# An antibody Fv against an S4 domain protein

The surface this binder covered ran from a helical patch, across loops and a turn, to strands carrying both positive and negative charges. It belonged to an RNA-binding S4 domain-containing protein from Micrococcales. All structures and binding outcomes here were computed, and none was measured.

Target sequence: MSNDASSPHLSIRDDMIRLGQLLKLASLAEDGVEAKALIDNGLVRVNGEIEERRGRQVHPGDTVSVNGVTLRIVRG

Starting design: VH: EVQLVQSGAEVKKPGASVKVSCKASGYIFTFFFMHWVRQAPGQGLEWIGGILAKIGWTIYRRKFQGRVTMTADTSTSTVYMELSSLRSEDTAVYYCARFGLQALAYWGQGTLVTVSS VL: DVQVTQSPSSLSASVGDRVTITCRSSQSLLESKGGSFLSWYLHKPGKAPQLLIYEVSNRASGVPDRFSGSGSGTDFTLTISSLQPEDFATYYCMQLHDNILTFGQGTKVEIK

A model of the two together, with the target as the first chain:
């Protein structure tokens, strides 16, 4: 999958998704344990700031970065 | 301790392909982007692209789009960069570098690829 | 495409000198909601590049405090307060913006 062939956007169906669920939806974590590990290691940022809460509410228009990969969240 | 160990030097003819490997250890391989950067003789550092091993996401610099393919093998914690249709200007030292600290924090030792007739 | 330009391209200096290298980006770090970051590297022939400064001004682990970074927006500076023999090298800035990494062209610091 190339940068030019794929969008850095992640579509969600509701007006909100919790960060742990988002990481699983994006396939960046297989389960809650992996999602927690990414967050606890300081590898996840929401809108440019390190996020330490798995339950952080993320909305369309937000960005989520996982160790240098930035996803823009959009409503599907 | 983070370690990135690359495959050995390669000599190739124009038009051939080269595949350079980078074996990672000392961290959770799937959590971090691995990037490739090269330096041709007398030139500066040039980013080629990167891959996130977890899901195979790749981002390539536009210049290399269509000639570069990056892959990862999570069972061996190894990233590969294949560059096709080689030209003499592709002669360079190729580095893998792991993302961290919003930068390229850890680097492999480099792999010299020489393209000559 | 983001363009990143360093100045000067080269300089000659003596041990003990204060050295200043600038980096200008065509894309402001302040304009990215998803984060944009600038880092500095040292590179010597035959060796891998070494991260010196990340996120504009933070020294990487093991980097001496004579190295400092500053700047914002489009203009950034690496300063070496008292040049040491091991500091003769080529220095690069790099901008991360929207998943794209862009190096400056480099600044070669040579012994006078």

Binder residues are marked HC (heavy chain) or LC (light chain) and numbered sequentially along each chain, without an antibody numbering scheme. Each trial was built on the running best and compared with it.

## The central turn and the strands

In trial 1, our model estimated that HC F99T boosted binding. HC Phe99, in CDR-H3, had rested against the turn at target Asn67 and Gly68. Threonine kept the Gly68 contact and hydrogen-bonded to the Asn67 backbone, while new hydrogen bonds joined HC Gln102 to target Gly68 and LC Ser32 to target Arg72. Removing the ring may have let the surrounding loops settle. The edit was carried forward.

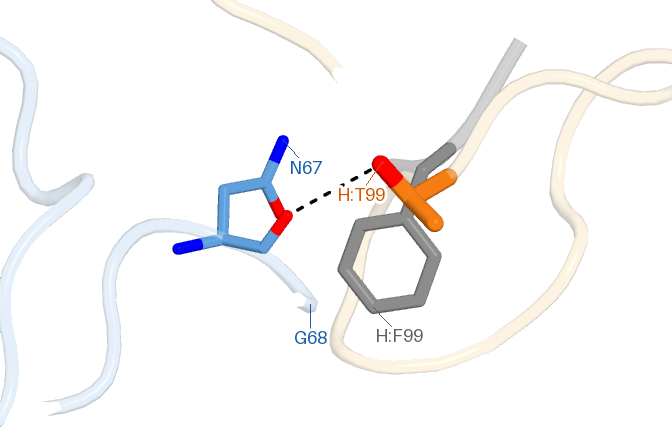
HC F99T beside target Asn67 and Gly68, with the old side chain gray, the new one orange and target residues blue. The close-ups each come from a single predicted structure, whose polar contacts are dashed; only those that persist from model to model count as bonds in the text.

With LC D98K engineered in for trial 2, the target was predicted to find the binder a far looser partner. LC Asp98, in CDR-L3, had touched target Ser7 and formed a salt bridge with Arg72. The variant could not be placed reliably, but lysine probably turned that attraction into repulsion.

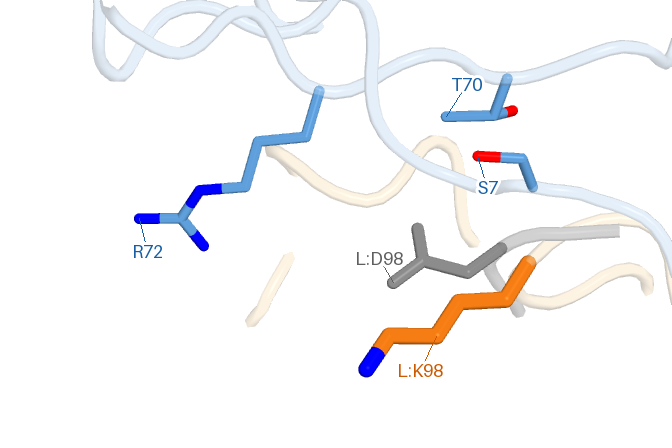
LC D98K with target Ser7, Thr70 and Arg72.

Trial 3 paired HC K54R with LC K33S, and the variant was predicted to bind less tightly than the running best. In CDR-H2, HC Lys54 had bridged target Glu30 and Glu34, whereas arginine bridged only Glu34. In CDR-L1, LC Lys33 had contacted target Asn47, Gly61 and Thr63, whereas serine merely grazed Thr63. Either loss could have mattered.

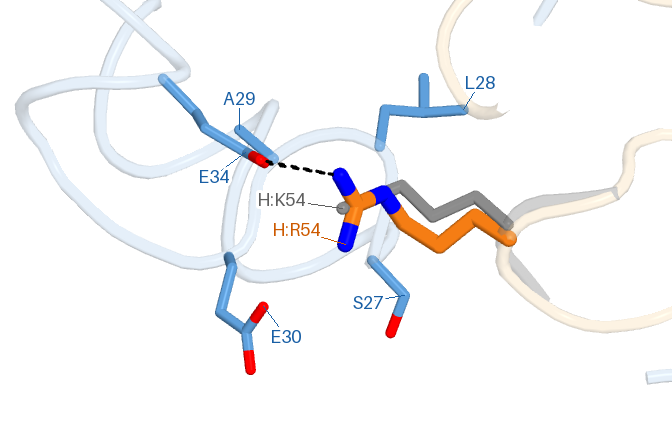
HC K54R with target Leu28, Ala29, Glu30 and Glu34.

When trial 4 introduced LC K33I, the computed verdict for binding was impairment. Isoleucine still lay against target Asn47, and its backbone still bonded to Thr63. Its hydrocarbon side chain could not replace lysine's hydrogen bond to the target Gly61 backbone, which likely contributed to the decline.

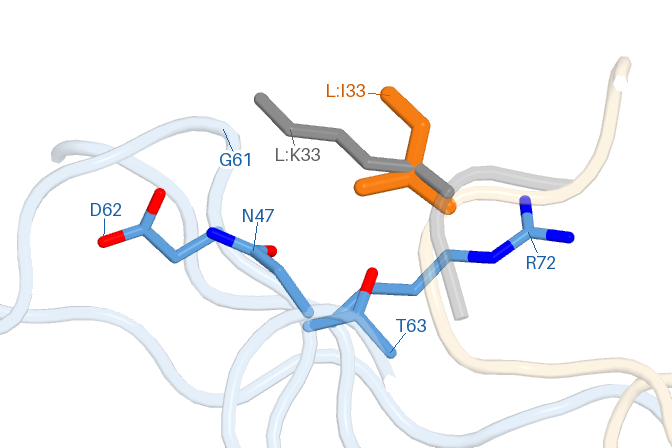
LC K33I with target Asn47, Gly61 and Thr63.

As for LC N99K, in trial 5, it bound far worse in the model. LC Asn99 had nestled against target Val69 and Thr70, hydrogen-bonding to the latter's backbone. No dependable arrangement emerged for the variant; perhaps lysine was too long for a site that suited a short, neutral amide.

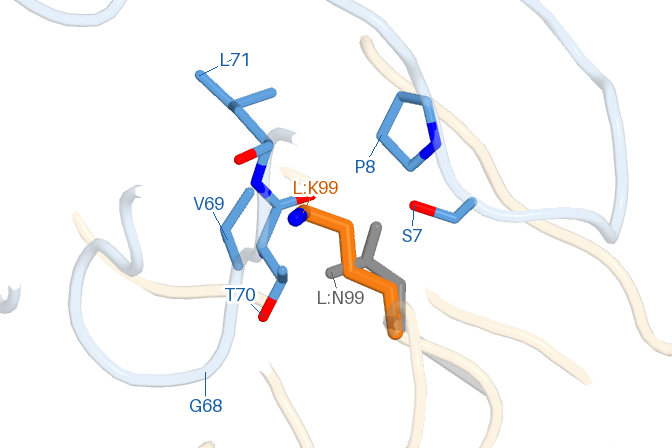
LC N99K laid onto the earlier design's pose, near target Val69, Thr70 and Leu71.

In trial 6, our model estimated that LC F37Q diminished binding. LC Phe37 had leaned on target Arg45, and glutamine found no lasting contact. An aromatic ring offers a broad face to an arginine side chain, so its loss may have loosened this region. The hydrogen bonds from HC Gln102 and LC Ser32 also disappeared.

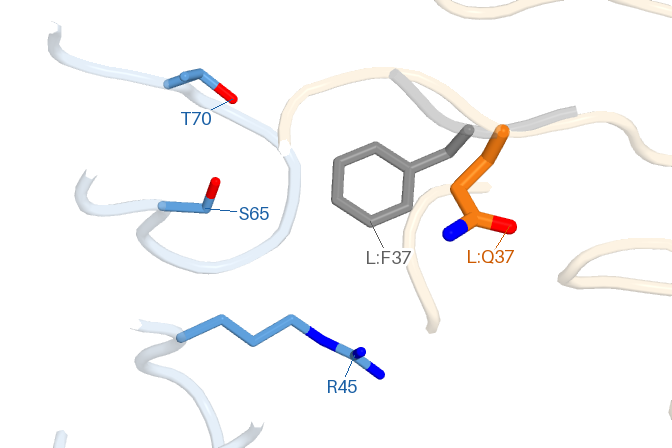
LC F37Q with target Arg45, Ser65 and Thr70.

Engineering in LC K33D, in trial 7, gave the target a predicted looser partner. The variant's placement was too uncertain to read contacts from. Aspartate cannot donate the hydrogen bond that lysine gave target Gly61, and its charge was plausibly unwelcome near target Asp62.

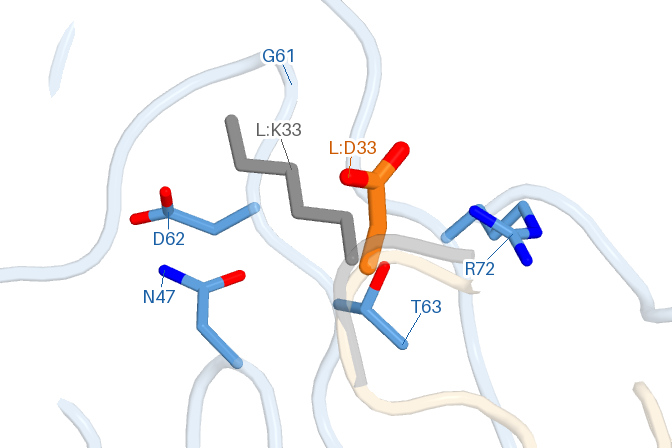
LC K33D with target Gly61, Asp62 and Thr63.

## The helical patch

For HC F31W, in trial 8, the computed verdict was a large improvement in binding. HC Phe31, in CDR-H1, had touched target Glu34 and Leu38. Tryptophan spread over target Ala37, Leu38 and Leu43 and hydrogen-bonded to Glu34. Its indole combines a wide nonpolar face with an NH donor, an apparent match for a hydrophobic patch bordered by an acid. This variant became the running best.

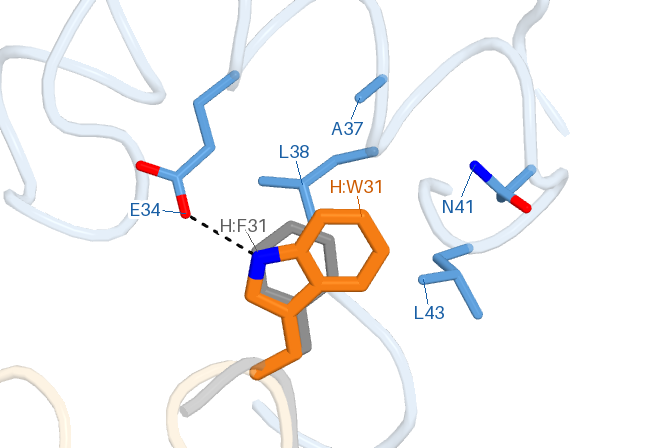
HC F31W with target Glu34, Ala37, Leu38 and Leu43.

The HC F32Q variant of trial 9 was expected to bind far worse. HC Phe32 had contacted target Leu43 and Asn67, and glutamine retained only Asn67. The binder shifted, with HC Trp31 leaving target Glu34, Ala37 and Leu38 for Ala26 and Ser27. The phenylalanine may therefore have helped position its neighbor.

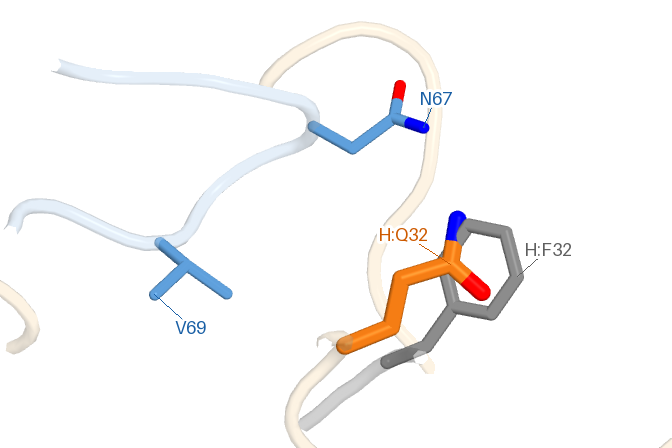
HC F32Q near target Asn67 and Val69, with the old binder laid onto the new pose.

## Around the turn and along the strands

In trial 10, our model estimated that HC R98T and HC T99L together boosted binding. Neither residue at HC position 98 made steady contact with the target. HC Leu99 gave up threonine's hydrogen bond to target Asn67 and settled against Gly68, as did LC Leu96. Better nonpolar fit at the turn or an indirect effect on CDR-H3 shape could explain the gain, so neither edit could take sole credit. Both were carried forward.

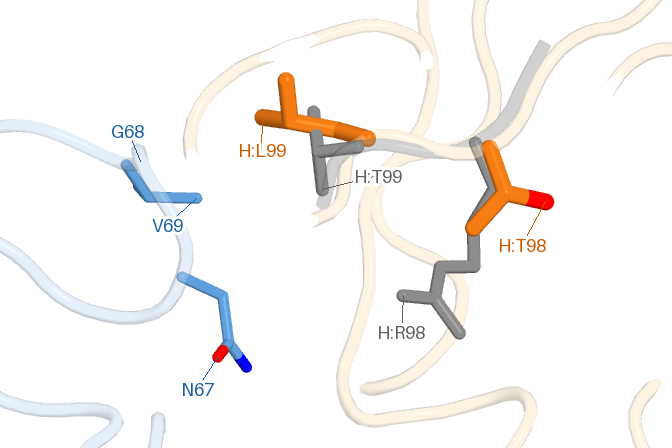
HC T99L and HC R98T with target Asn67, Gly68 and Val69.

With LC G34H and LC D98W, in trial 11, the binder became a far looser partner in the model. LC His34 met target Thr63, and LC Trp98 lay across Thr63, Thr70 and Arg72. The salt bridge to Arg72 was gone, however, along with the hydrogen bonds from LC Ser32 to Arg72 and from LC Lys33 to target Gly61. Added bulk seemed a poor exchange for these polar contacts.

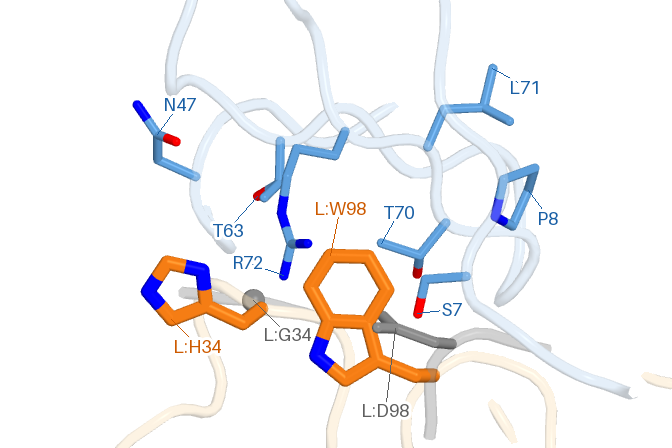
LC D98W and LC G34H with target Thr63, Thr70 and Arg72.

Trial 12 combined HC F32L and LC F37P, and predicted binding was much less tight than for the running best. HC Leu32 lost the contact with target Asn67, and LC Pro37 held no steady contact where phenylalanine had brushed the strands. The binder shifted, breaking the salt bridge between HC Lys54 and target Glu34. Both rings may have supported loop shape, though their effects were not separated.

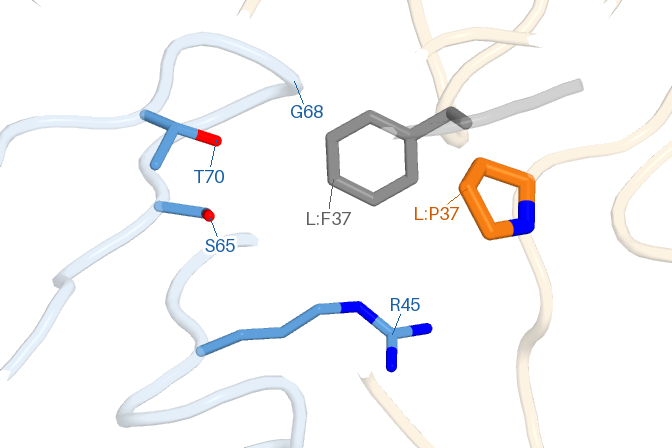
LC F37P with target Arg45, Ser65, Gly68 and Thr70.

When trial 13 introduced HC L99F, the modelled verdict was severe impairment. The restored phenylalanine touched target Asn67 as well as Gly68, but LC Leu96 lost its own contact with Gly68. In keeping with trial 1, a rigid ring appeared to fit this turn poorly.

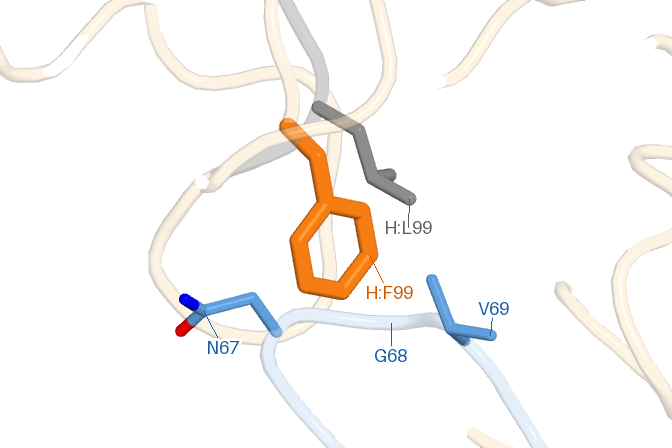
HC L99F with target Asn67, Gly68 and Val69.

As for LC K33R, in trial 14, it was predicted to bind about the same. Arginine preserved the hydrogen bonds to target Gly61 and Thr63, and traded contact with Asn47 for a salt bridge to Asp62. Set beside serine, isoleucine and aspartate, this suggested a preference for a long, positive hydrogen-bond donor. The running best kept its lysine.

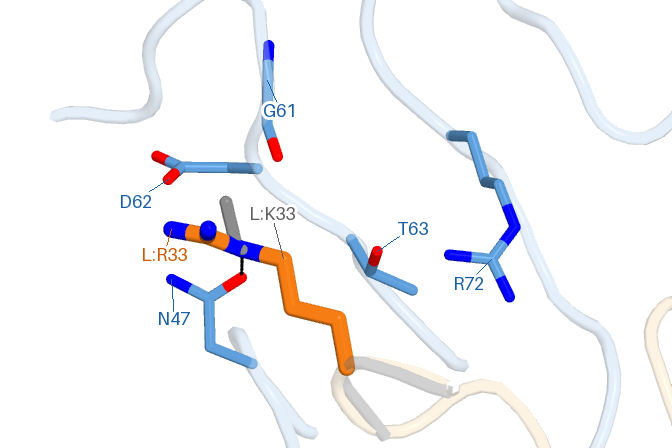
LC K33R with target Asn47, Gly61, Asp62 and Thr63.

## The helical patch and its acidic border

In trial 15, our model estimated that HC W31Y with LC G35H greatly diminished binding. HC Tyr31 still hydrogen-bonded to target Glu34 but no longer covered Ala37, Leu38 and Leu43. LC His35 bonded to target Thr63, which glycine had only skimmed, while LC Ser32 lost its bond to target Arg72. Reduced hydrophobic cover, crowding in CDR-L1 or both may have been responsible.

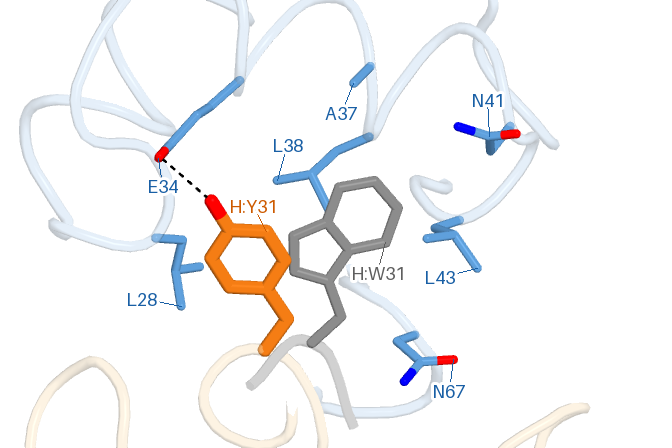
HC W31Y with target Glu34, Ala37, Leu38 and Leu43.

Engineering in HC W31L and HC K54E, in trial 16, made the binder a far looser predicted partner. No trustworthy placement was found. Leucine lacks tryptophan's breadth and its donor, and glutamate would put negative charge where lysine had paired with target Glu30 and Glu34, so either edit could have hurt.

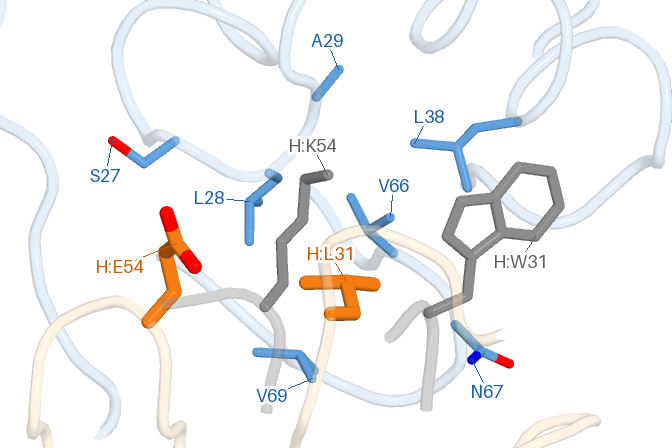
HC W31L and HC K54E with target Leu28, Ala29, Leu38 and Asn67.

## From the strand edge to the turn

In trial 17, the LC S32R variant was computed to bind much less tightly than the running best. The backbone of LC Ser32 had bonded to target Arg72. Arginine instead reached the target Gly48 backbone and formed a salt bridge with Glu49, but also came close to the positive Arg45. That repulsion and the lost bond probably outweighed the gains.

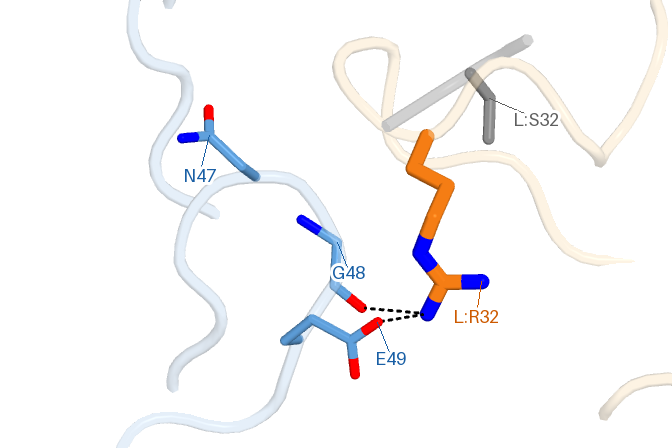
LC S32R near target Asn47, Gly48 and Glu49, with the old binder laid onto the new pose.

For HC L99H, in trial 18, the predicted verdict was a large impairment. Where leucine had simply rested on target Gly68, histidine also bonded to its backbone and touched Asn67. Yet LC Ser32 lost its bond to target Arg72, and LC Asp98 left target Pro8. As with phenylalanine, a ring here may have disturbed how the LC sat.

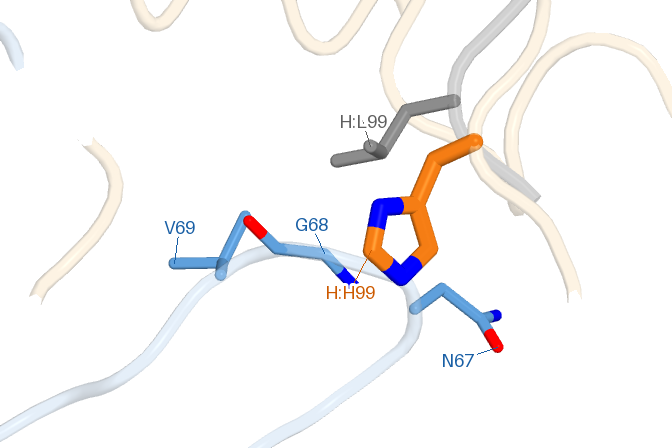
HC L99H with target Asn67, Gly68 and Val69.

## The whole interface

The overall best was the design from trial 10. It differed from the start by HC F31W, HC R98T and HC F99L, and was predicted to bind far better, with a confidently modelled interface.

Final design: VH: EVQLVQSGAEVKKPGASVKVSCKASGYIFTWFFMHWVRQAPGQGLEWIGGILAKIGWTIYRRKFQGRVTMTADTSTSTVYMELSSLRSEDTAVYYCATLGLQALAYWGQGTLVTVSS VL: DVQVTQSPSSLSASVGDRVTITCRSSQSLLESKGGSFLSWYLHKPGKAPQLLIYEVSNRASGVPDRFSGSGSGTDFTLTISSLQPEDFATYYCMQLHDNILTFGQGTKVEIK

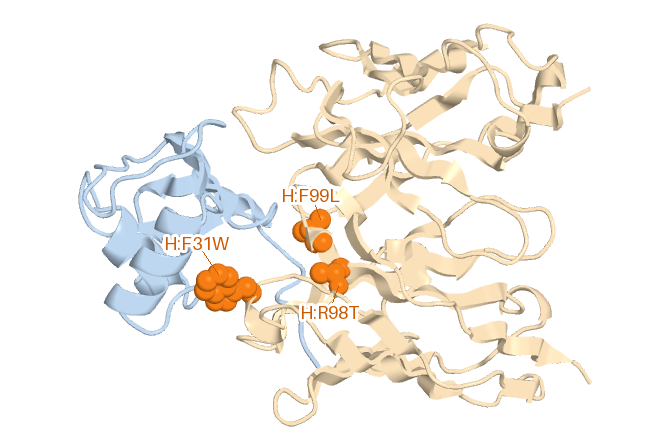
The final complex, with the target pale blue, the binder pale orange and side chains that differ from the start as orange spheres.

On the helical side, the predictions favored tryptophan at HC position 31, covering target Ala37, Leu38 and Leu43 while bonding to Glu34. They also favored keeping the ring of HC Phe32 beside it and the charge of HC Lys54 near target Glu30 and Glu34, although that lysine was only tested in paired edits. At the target Gly68 turn, they preferred a ring-free side chain at HC position 99, best of all leucine accompanied by HC Thr98.

Along the strands, the predictions favored acidic LC Asp98 opposite target Arg72, the short amide of LC Asn99 at the target Thr70 backbone, lysine or arginine at LC position 33, a small LC Ser32 and an aromatic LC Phe37. They disfavored like charges facing each other, rings at HC position 99, and designs that replaced the CDR-L1 glycines alongside other edits. A new hydrogen bond or salt bridge was often not enough when established contacts were lost with it.